Antibody Fv mutants against the molybdopterin synthase sulfur carrier subunit

The target is the molybdopterin synthase sulfur carrier subunit.

Target sequence: MAVEILYFAWVRQKVGKGAERIALPPGATDIAGLMAHLAAQSPGHAEAFAHGKQIRAAVNQEFVAPGHPVKDGDEVAFFPPVTGG

Starting Fv, numbered sequentially along each chain: VH: QVQLVQSGAEVKKPGASVKVSCKAFGYNFEFYNIHWVRQAPGQGLEWVGWILPSPDRTRYAQKFQGRVTMTRDTSISTAYMELSRLRSDDTAVYYCARSFFFGGPYLDSWGQGTMVTVSS VL: DIQMTQSPSSVSASVGDRVTIACQASQYSAKRFNWYQQRPGKAPQLLIYAASTLQSGVPSRFSGSGSGTDFTLTINSLQPEDFATYYCQQYYNGRLTFGGGTKLEIK

Structure prediction before any mutation:
């Protein structure tokens, strides 16, 4: 069971990579659970996800809420709120 | 103001390659896909593919898989489309257009187009 | 593999008329459906996104509707500047597909 994670902007900078593929643990069934799992992976991940209220998520390019399910093969993106111009 | 500015017209022989550029202004380049859409003379619009500038990801229409390469240089906010093994039916205007990466893509800003002519 | 059927391929109409252009997709769309206007010699411009939302600056005589696989563009009270070709476009599974276009001629 694996998901592909994409990181944008300052989230990418704090995590230290733009993308990674991870195994989905049995307890990480939604975005909130995935964020908690990722926060434990490294000091950079912990720092990025400490600002969790300032992070938006998308699954397969669709905006989602933290309760949205995550399943094998999903592409999950984490990014800050985006403003035009 | 959002603007996409493309490189100039190209004339190529069959079998050659062409590389078209699209420079972006006025927005955060990394959050938007750059799509390439072509239009043969007198014909409709045909999607070629998109590139996400950072992280670098691409998706190509099946028809162009193996002949098209999309790249970018984020330091100068520029996307590129290279089409190889050109044929006369690749003659078209090639547009770049942007969409926000998330929330169902719609092409909200378009470049002026680049005419590519493939003739013997 | 998405197929888009756009009809009619051309239409002649008079100023003040109502014109309706239809698109049918081979795959379900959750309002990931857009309309573009292309005037002769110009790049296309976004007209309607998310099936029914007008892009900024688009006159209220334009409207979009539909869901699932069937979508329409309606122009109420046609104006001379509406002479153009109109394209529908769907996004599905990471790929874009355009309809064949409808050329609107004012007559």
């Amino acid at each position: 069971m694996a998901v592909e994670i994409l990181y944008f902007a300052w989230v990418r900078q704090k995590v230290g990579k733009g993308a990674e593929r991870i195994a989905l643990p049995p307890g990480a069934t939604d975005i909130a659970g995935l964020m908690a799992h990722l926060a434990a992976q490294s000091p950079g991940h912990a720092e990025a996800f400490a600002h969790g209220k300032q992070i938006r998520a998308a699954v397969n390019q669709e905006f989602v809420a933290p309760g949205h399910p995550v399943k094998d093969g999903d592409e999950v993106a984490f990014f800050p709120p985006v403003t035009g111009g | 103001q959002v603007q996409l500015v493309q490189s100039g017209a190209e004339v190529k022989k069959p079998g050659a390659s062409v590389k078209v550029s699209c420079k972006a202004f006025g927005y955060n380049f990394e959050f938007y896909n750059i799509h390439w859409v072509r239009q043969a003379p007198g014909q409709g619009l045909e999607w070629v593919g998109w590139i996400l500038p950072s992280p670098d990801r691409t998706r190509y229409a099946q028809k162009f898989q193996g002949r098209v390469t999309m790249t970018r240089d984020t330091s100068i906010s520029t996307a590129y489309m290279e089409l190889s093994r050109l044929r006369s039916d690749d003659t078209a205007v090639y547009y770049c257009a942007r969409s926000f990466f998330f929330g169902g893509p719609y092409l909200d800003s378009w470049g002026q187009g680049t005419m590519v002519t493939v003739s013997s | 593999d998405i197929q888009m059927t756009q009809s009619p391929s051309s239409v002649s109409a008079s100023v003040g008329d109502r014109v309706t252009i239809a698109c049918q997709a081979s795959q379900y769309s959750a309002k990931r459906f857009n309309w573009y206007q292309q005037r002769p010699g110009k790049a296309p411009q976004l007209l309607i996104y998310a099936a029914s939302t007008l892009q900024s600056g688009v006159p209220s005589r334009f409207s979009g509707s539909g869901s699932g696989t069937d979508f329409t563009l309606t122009i109420n009270s046609l104006q001379p500047e509406d002479f153009a070709t109109y394209y529908c476009q769907q996004y599905y599974n990471g790929r874009l597909t355009f309809g064949g276009g409808t050329k609107l001629e004012i007559k």

All structures and binding outcomes here are computed predictions, not measurements.

1. The heavy W50→L mutant is predicted to engage the target less strongly than the starting design, our first incumbent. The mutation replaces a broad aromatic ring in CDR-H2 with a smaller, branched side chain. Neither design can be placed reliably on the target, so no contact explains the difference.

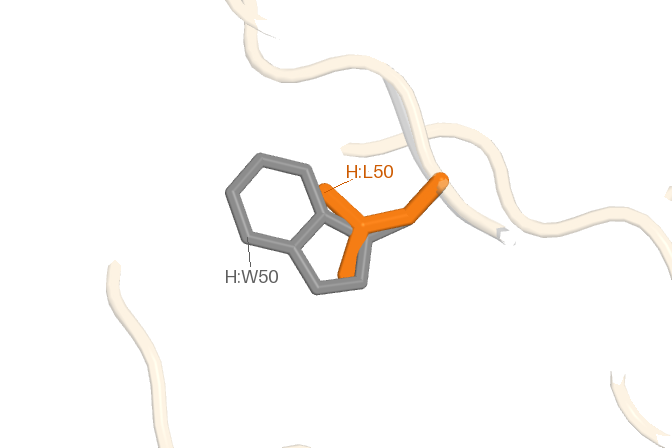
Heavy W50→L, with the old binder laid onto the new pose and no target residue near enough to draw; close-ups show old side chains in gray, new ones in orange and target residues in blue. The close-ups each come from a single predicted structure, whose polar contacts are dashed; some don't hold up in repeat predictions, and the text doesn't count them.

2. The heavy G103→L mutant looks, in the prediction, like a worse binder than the incumbent. Leucine adds bulk to CDR-H3 and allows fewer backbone conformations than glycine. Without a dependable binding geometry, we cannot tell whether either matters.

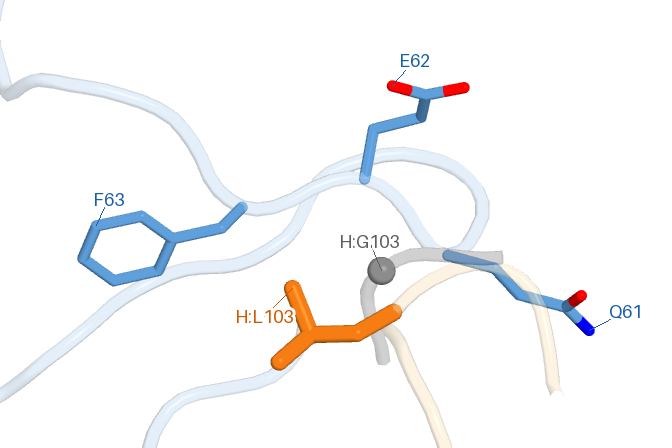
Heavy G103→L beside target Q61, E62 and F63.

3. For heavy G104→L, predicted affinity is compromised. This neighbouring CDR-H3 glycine may permit a turn that leucine disfavors, but that is an inference from general chemistry, since the docking remains uncertain.

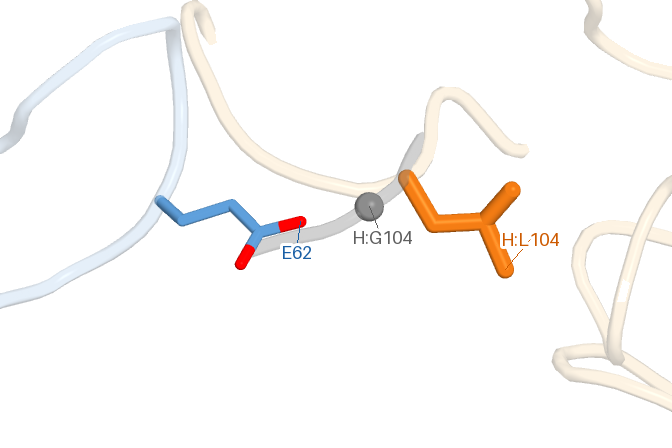
Heavy G104→L beside target E62.

4. If heavy E30→D, heavy R57→K and light Y91→W are engineered in together, the target is expected to find the Fv a looser partner. Each keeps its chemical class: a shorter acid in CDR-H1, another base in CDR-H2 and a larger aromatic in CDR-L3. There is no trustworthy interface to inspect, and their effects cannot be separated.

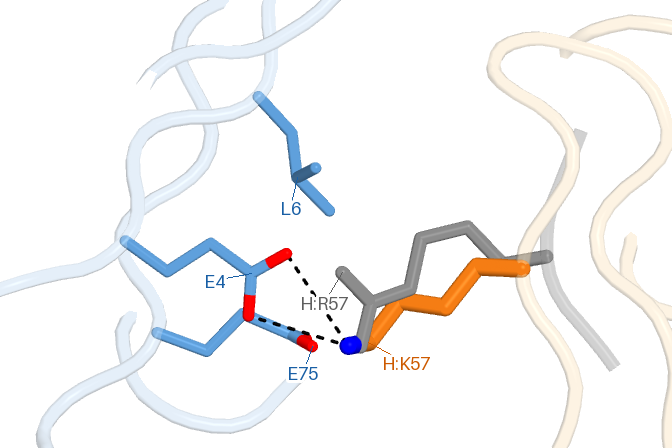
Heavy R57→K with target E4, L6 and E75.

5. Computed for heavy F101→T, F102→P and G103→S: weaker binding to the target. CDR-H3 gives up two aromatic rings and takes on a proline that restricts its backbone. Either could be costly, but the model offers no reliable contacts against which to check.

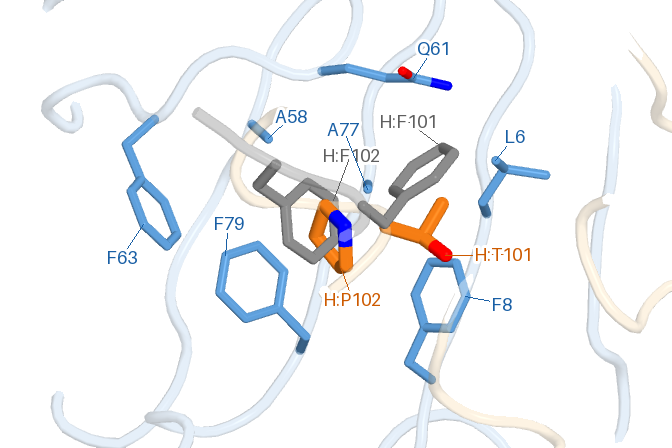
Heavy F102→P and F101→T among target L6, F8, A58, Q61, F63, A77 and F79.

6. The heavy P55→G mutant is modelled as engaging the target less strongly than the incumbent. This exchanges the most constrained residue for the most flexible one in CDR-H2. The binding mode is still unresolved, though the result suggests that loosening the backbone here is no help in itself.

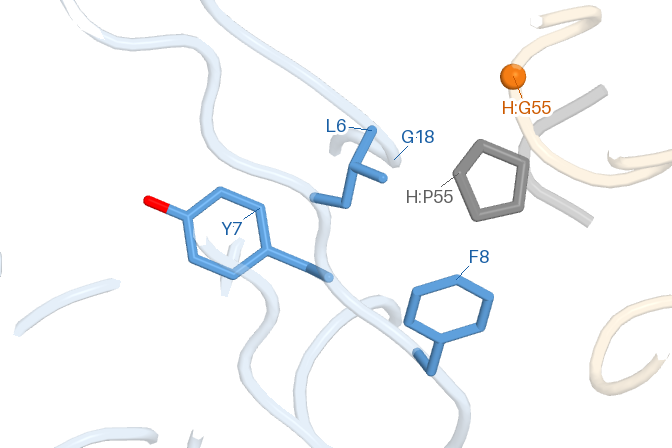
Heavy P55→G with target L6, Y7, F8 and G18.

7. In the model, heavy L52→Y looks like a worse binder than the incumbent. Tyrosine brings a longer, flatter side chain and a hydroxyl to CDR-H2. With neither complex well defined, the reason stays open.

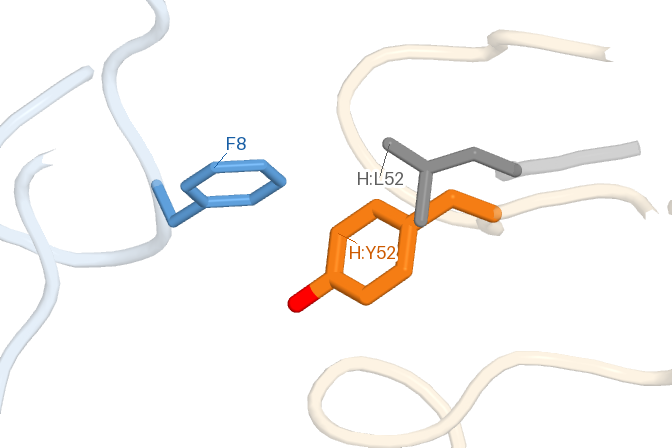
Heavy L52→Y beside target F8.

8. Predicted affinity for heavy F101→W is reduced. The CDR-H3 position stays aromatic but gains bulk and a hydrogen-bond donor. No dependable contacts account for the loss, and the starting design remains the incumbent.

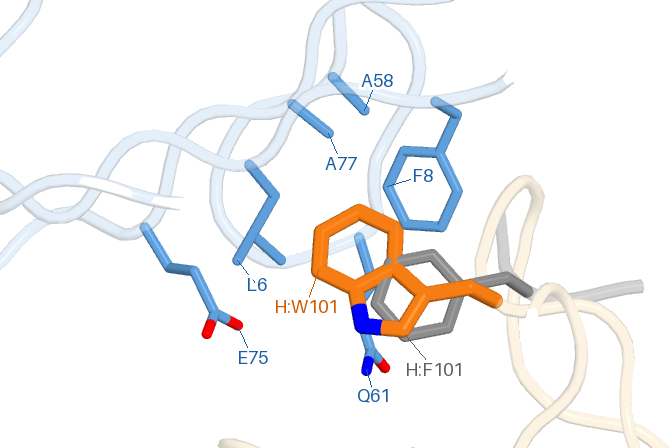
Heavy F101→W among target L6, F8, A58, Q61, E75 and A77.

9. With heavy P55→H engineered in, the target is predicted to find the Fv a far tighter partner. Where the proline design has no settled placement, this mutant has a defined interface. Heavy H55 rests against target L6, F8 and G18 and hydrogen-bonds to the backbone of target Y7 and G18. Its flat ring with polar nitrogens plausibly suits a patch where hydrophobic side chains adjoin exposed backbone. Since glycine fares worse than proline, the gain probably depends on what histidine adds. This mutant becomes the incumbent.

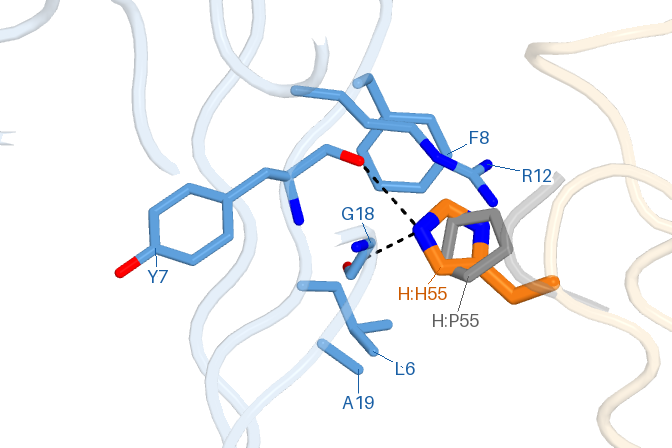
Heavy P55→H with target L6, Y7, F8, R12, G18 and A19.

10. Computed for heavy W50→T, F102→D and G103→S: far weaker binding. In the incumbent, heavy F102 lies against target F8, A58, A77 and F79. Aspartate retains only target F79 from that patch, along with the backbone hydrogen bond to target F63. Heavy T50 loses tryptophan's glancing contact with target Q61, while heavy S103 gains a backbone bond to it. Heavy F101 shifts from target L6 and Q61 to A77 and F79. Placing a charge on a hydrophobic patch is a likely cost, though no mutation is isolated.

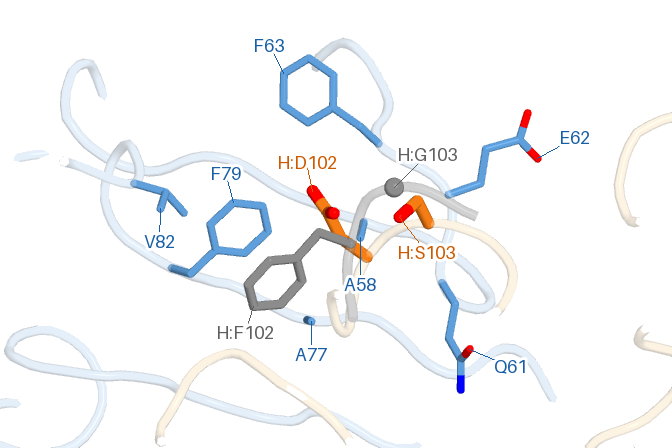
Heavy F102→D and G103→S with target residues including A58, Q61, F63, A77 and F79.

11. The heavy H55→Q mutant is predicted to engage the target less strongly than the incumbent. Glutamine preserves the hydrogen bonds to the backbone of target Y7 and G18 and still touches target F8, but no longer packs against target L6 or G18. Backbone bonds from heavy F102 and G104 to target F63 and Q61 also disappear, despite new contacts with Q61 from heavy F102 and light Y91. Histidine's ring therefore seems to contribute more than hydrogen bonding.

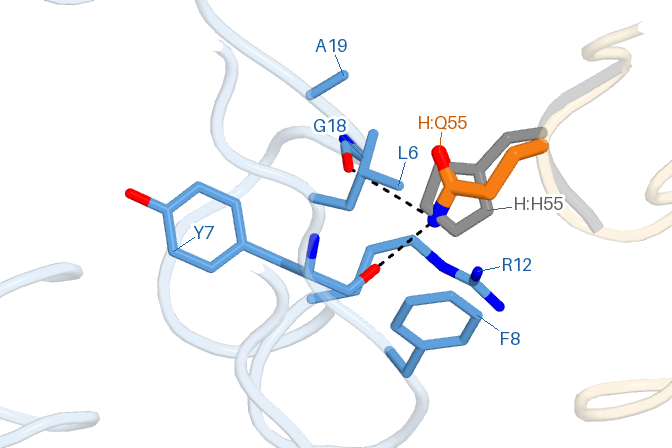
Heavy H55→Q with target L6, Y7, F8, R12, G18 and A19.

12. By computation, heavy F102→L looks like a worse binder than the incumbent. Leucine keeps target A58 and F79 and packs against target Q61 and F63, but loses target F8, A77 and the backbone bond to F63. The backbone bond from heavy G104 to target Q61 goes too. Hydrophobicity alone appears insufficient; phenylalanine probably spans this patch better.

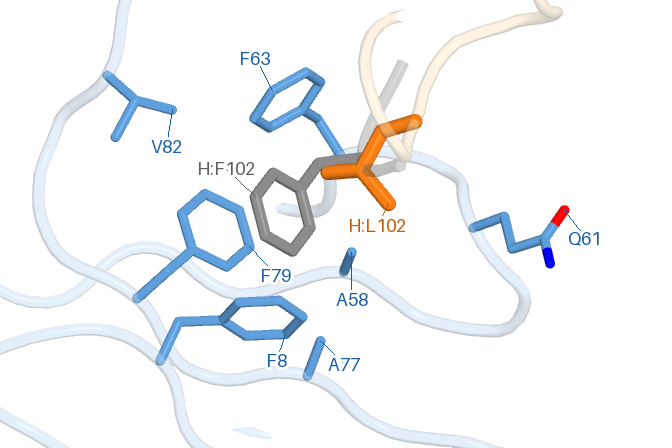
Heavy F102→L among target F8, A58, Q61, F63, A77, F79 and V82.

13. For heavy E30→F, N33→D and R57→Y, predicted affinity is severely compromised. In the incumbent, heavy E30 hydrogen-bonds to the backbone of target A9, heavy N33 in CDR-H1 bonds to target Q61, and heavy R57 forms salt bridges with target E4 and E75. The mutant cannot be docked with confidence. Removing a positive charge that faces two acids is a plausible cause, but all three mutations alter polar partners.

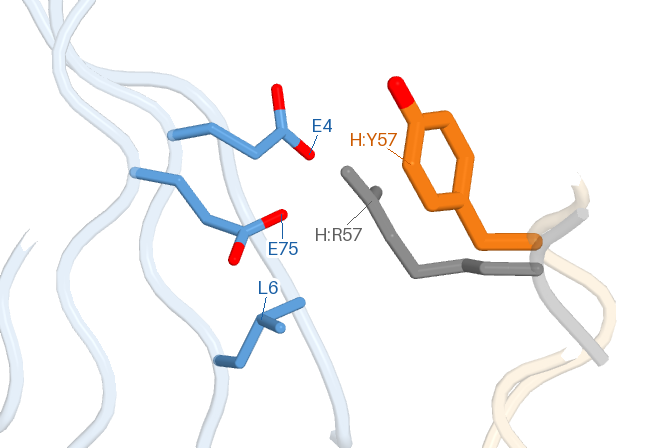
Heavy R57→Y with target E4, L6 and E75, the mutant laid onto the earlier design's pose.

14. If heavy E30→T, S54→I and G103→A are introduced, the target should find a much looser partner, according to the prediction. Heavy T30 loses glutamate's hold on target A9 and only grazes target F8. In CDR-H2, heavy I54 leans on target F8 but lacks the bond that serine's backbone makes to target R12. Heavy A103 gains a backbone bond to target Q61 and contact with target F63. The lost polar contacts may outweigh these gains.

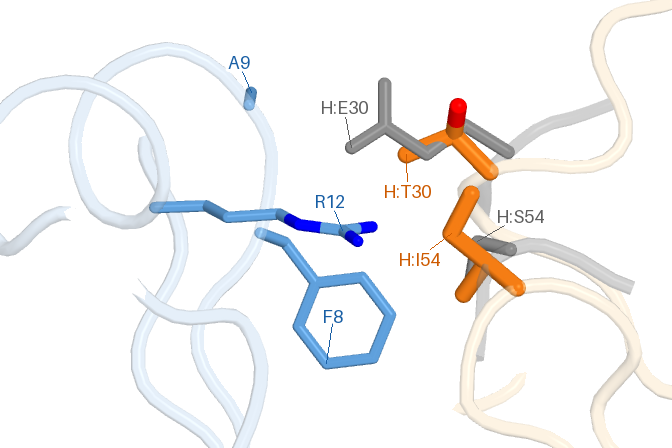
Heavy S54→I and E30→T with target F8, A9 and R12.

15. Computed for heavy G103→R: tighter binding to the target. Glycine only brushes target Q61, whereas arginine pairs with it backbone to backbone and lies against target F63. No salt bridge appears, so the benefit may come from backbone pairing and packing. Alanine makes the same contacts in mutant 14, where the accompanying mutations could mask a benefit. Leucine fares worse in the starting design, so the effect may depend on the side chain or on having heavy H55. Heavy R103 joins H55 in the incumbent.

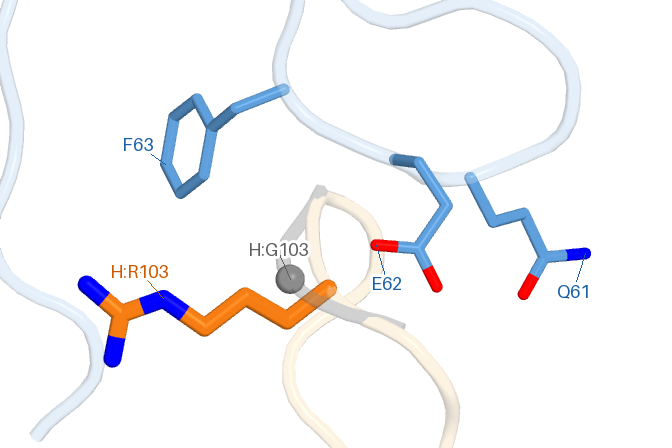
Heavy G103→R beside target Q61, E62 and F63.

16. The mutant combining heavy R57→K, heavy F101→H and light Y91→F is predicted to engage the target more strongly than the incumbent. Heavy K57 keeps the salt bridges to target E4 and E75 while losing target L6. Heavy H101 stays against target Q61 and trades packing with target L6 and F8 for a hydrogen bond to target E75. Light F91 settles against target Q61, which tyrosine only skims. Heavy N33 and P105 also gain contacts with that glutamine, although CDR-H3 loses packing against target F63. A better fit around target Q61 and E75 may explain the gain, and all three mutations are carried forward.

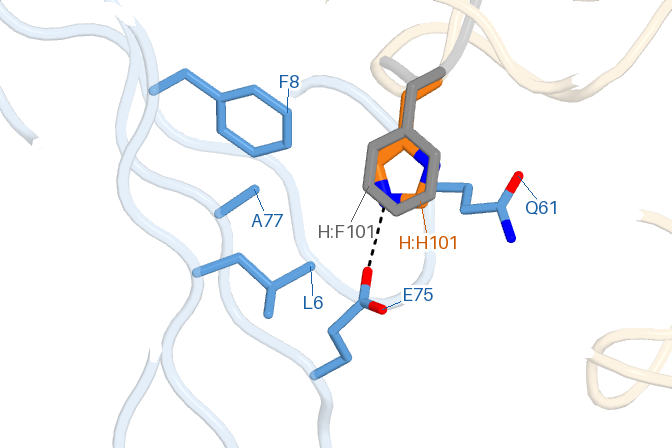
Heavy F101→H with target L6, F8, Q61, E75 and A77.

17. With heavy L52→M, S54→G and H101→F, the modelled Fv looks like a far worse binder than the incumbent. Beforehand, heavy L52 touches target F8, the heavy S54 backbone bonds to target R12, and heavy H101 bonds to target E75. Afterwards, no reliable placement emerges. Phenylalanine at heavy 101 is compatible with a defined interface in earlier incumbents, so added flexibility in CDR-H2 is a reasonable but untested suspect.

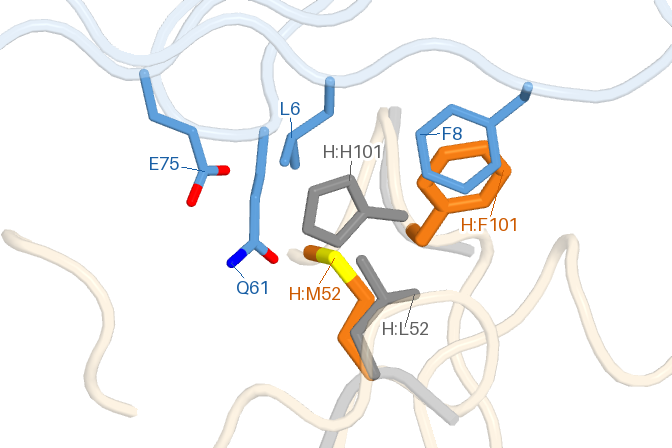
Heavy H101→F and L52→M with target L6, F8, Q61 and E75.

18. For heavy K57→R, predicted affinity is essentially unaltered. Both bases form salt bridges with target E4 and E75. Arginine adds contact with target L6, and light R32 gains packing against target E62, without evident benefit. This suggests that charge matters more than shape here, and that mutant 16 owes its gain mainly to one or both of its other mutations. The incumbent keeps lysine.

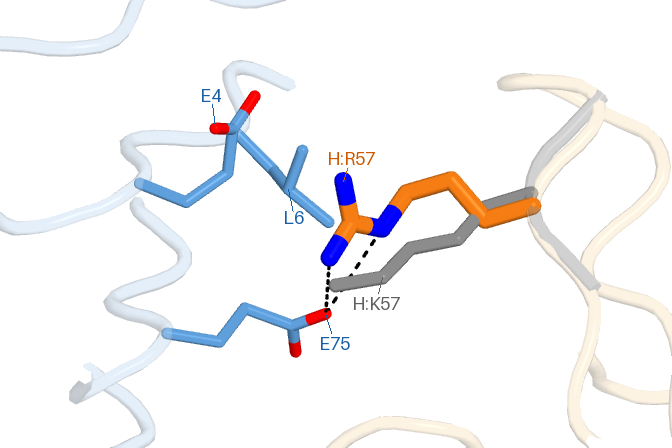
Heavy K57→R with target E4, L6 and E75.

The best design overall is mutant 16, carrying heavy P55→H, R57→K, F101→H and G103→R, plus light Y91→F. It is predicted to bind far better than the start, through a confidently modelled interface.

Final Fv: VH: QVQLVQSGAEVKKPGASVKVSCKAFGYNFEFYNIHWVRQAPGQGLEWVGWILPSHDKTRYAQKFQGRVTMTRDTSISTAYMELSRLRSDDTAVYYCARSFHFRGPYLDSWGQGTMVTVSS VL: DIQMTQSPSSVSASVGDRVTIACQASQYSAKRFNWYQQRPGKAPQLLIYAASTLQSGVPSRFSGSGSGTDFTLTINSLQPEDFATYYCQQFYNGRLTFGGGTKLEIK

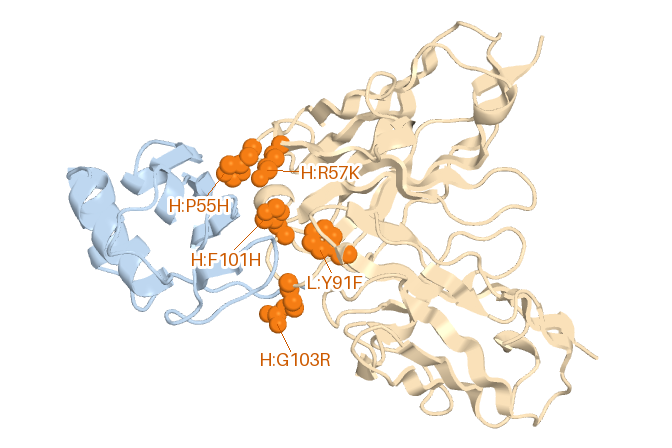
The final complex, with the target in pale blue, the binder in pale orange and side chains that differ from the start as orange spheres.

The predictions favor a binder that covers the target's hydrophobic surface while hydrogen-bonding to nearby backbone. The clearest preferences are histidine at heavy 55, against target L6, F8 and G18, and phenylalanine at heavy 102, across target F8, A58, A77 and F79. Either lysine or arginine at heavy 57 suits target E4 and E75.

Around target Q61, they favor arginine at heavy 103 and glycine at heavy 104, both bonding through their backbones. Histidine at heavy 101 and phenylalanine at light 91 are supported only in combination. Heavy E30, N33 and S54 supply further hydrogen bonds, and heavy L52 covers target F8. Packing by heavy F31, F100 and P105 and a salt bridge from light R32 to target E62 complete the modelled interface, though these four positions are untested.

The predictions disfavor proline, glycine or glutamine at heavy 55 and leucine at heavy 102. In the starting design, they also disfavor leucine at heavy 50, 103 or 104 and larger aromatics at heavy 52 or 101. More tentatively, because the evidence comes from combined mutations, they argue against an acid at heavy 102, an uncharged heavy 57, and disturbing the polar contacts at heavy 30, 33 and 54.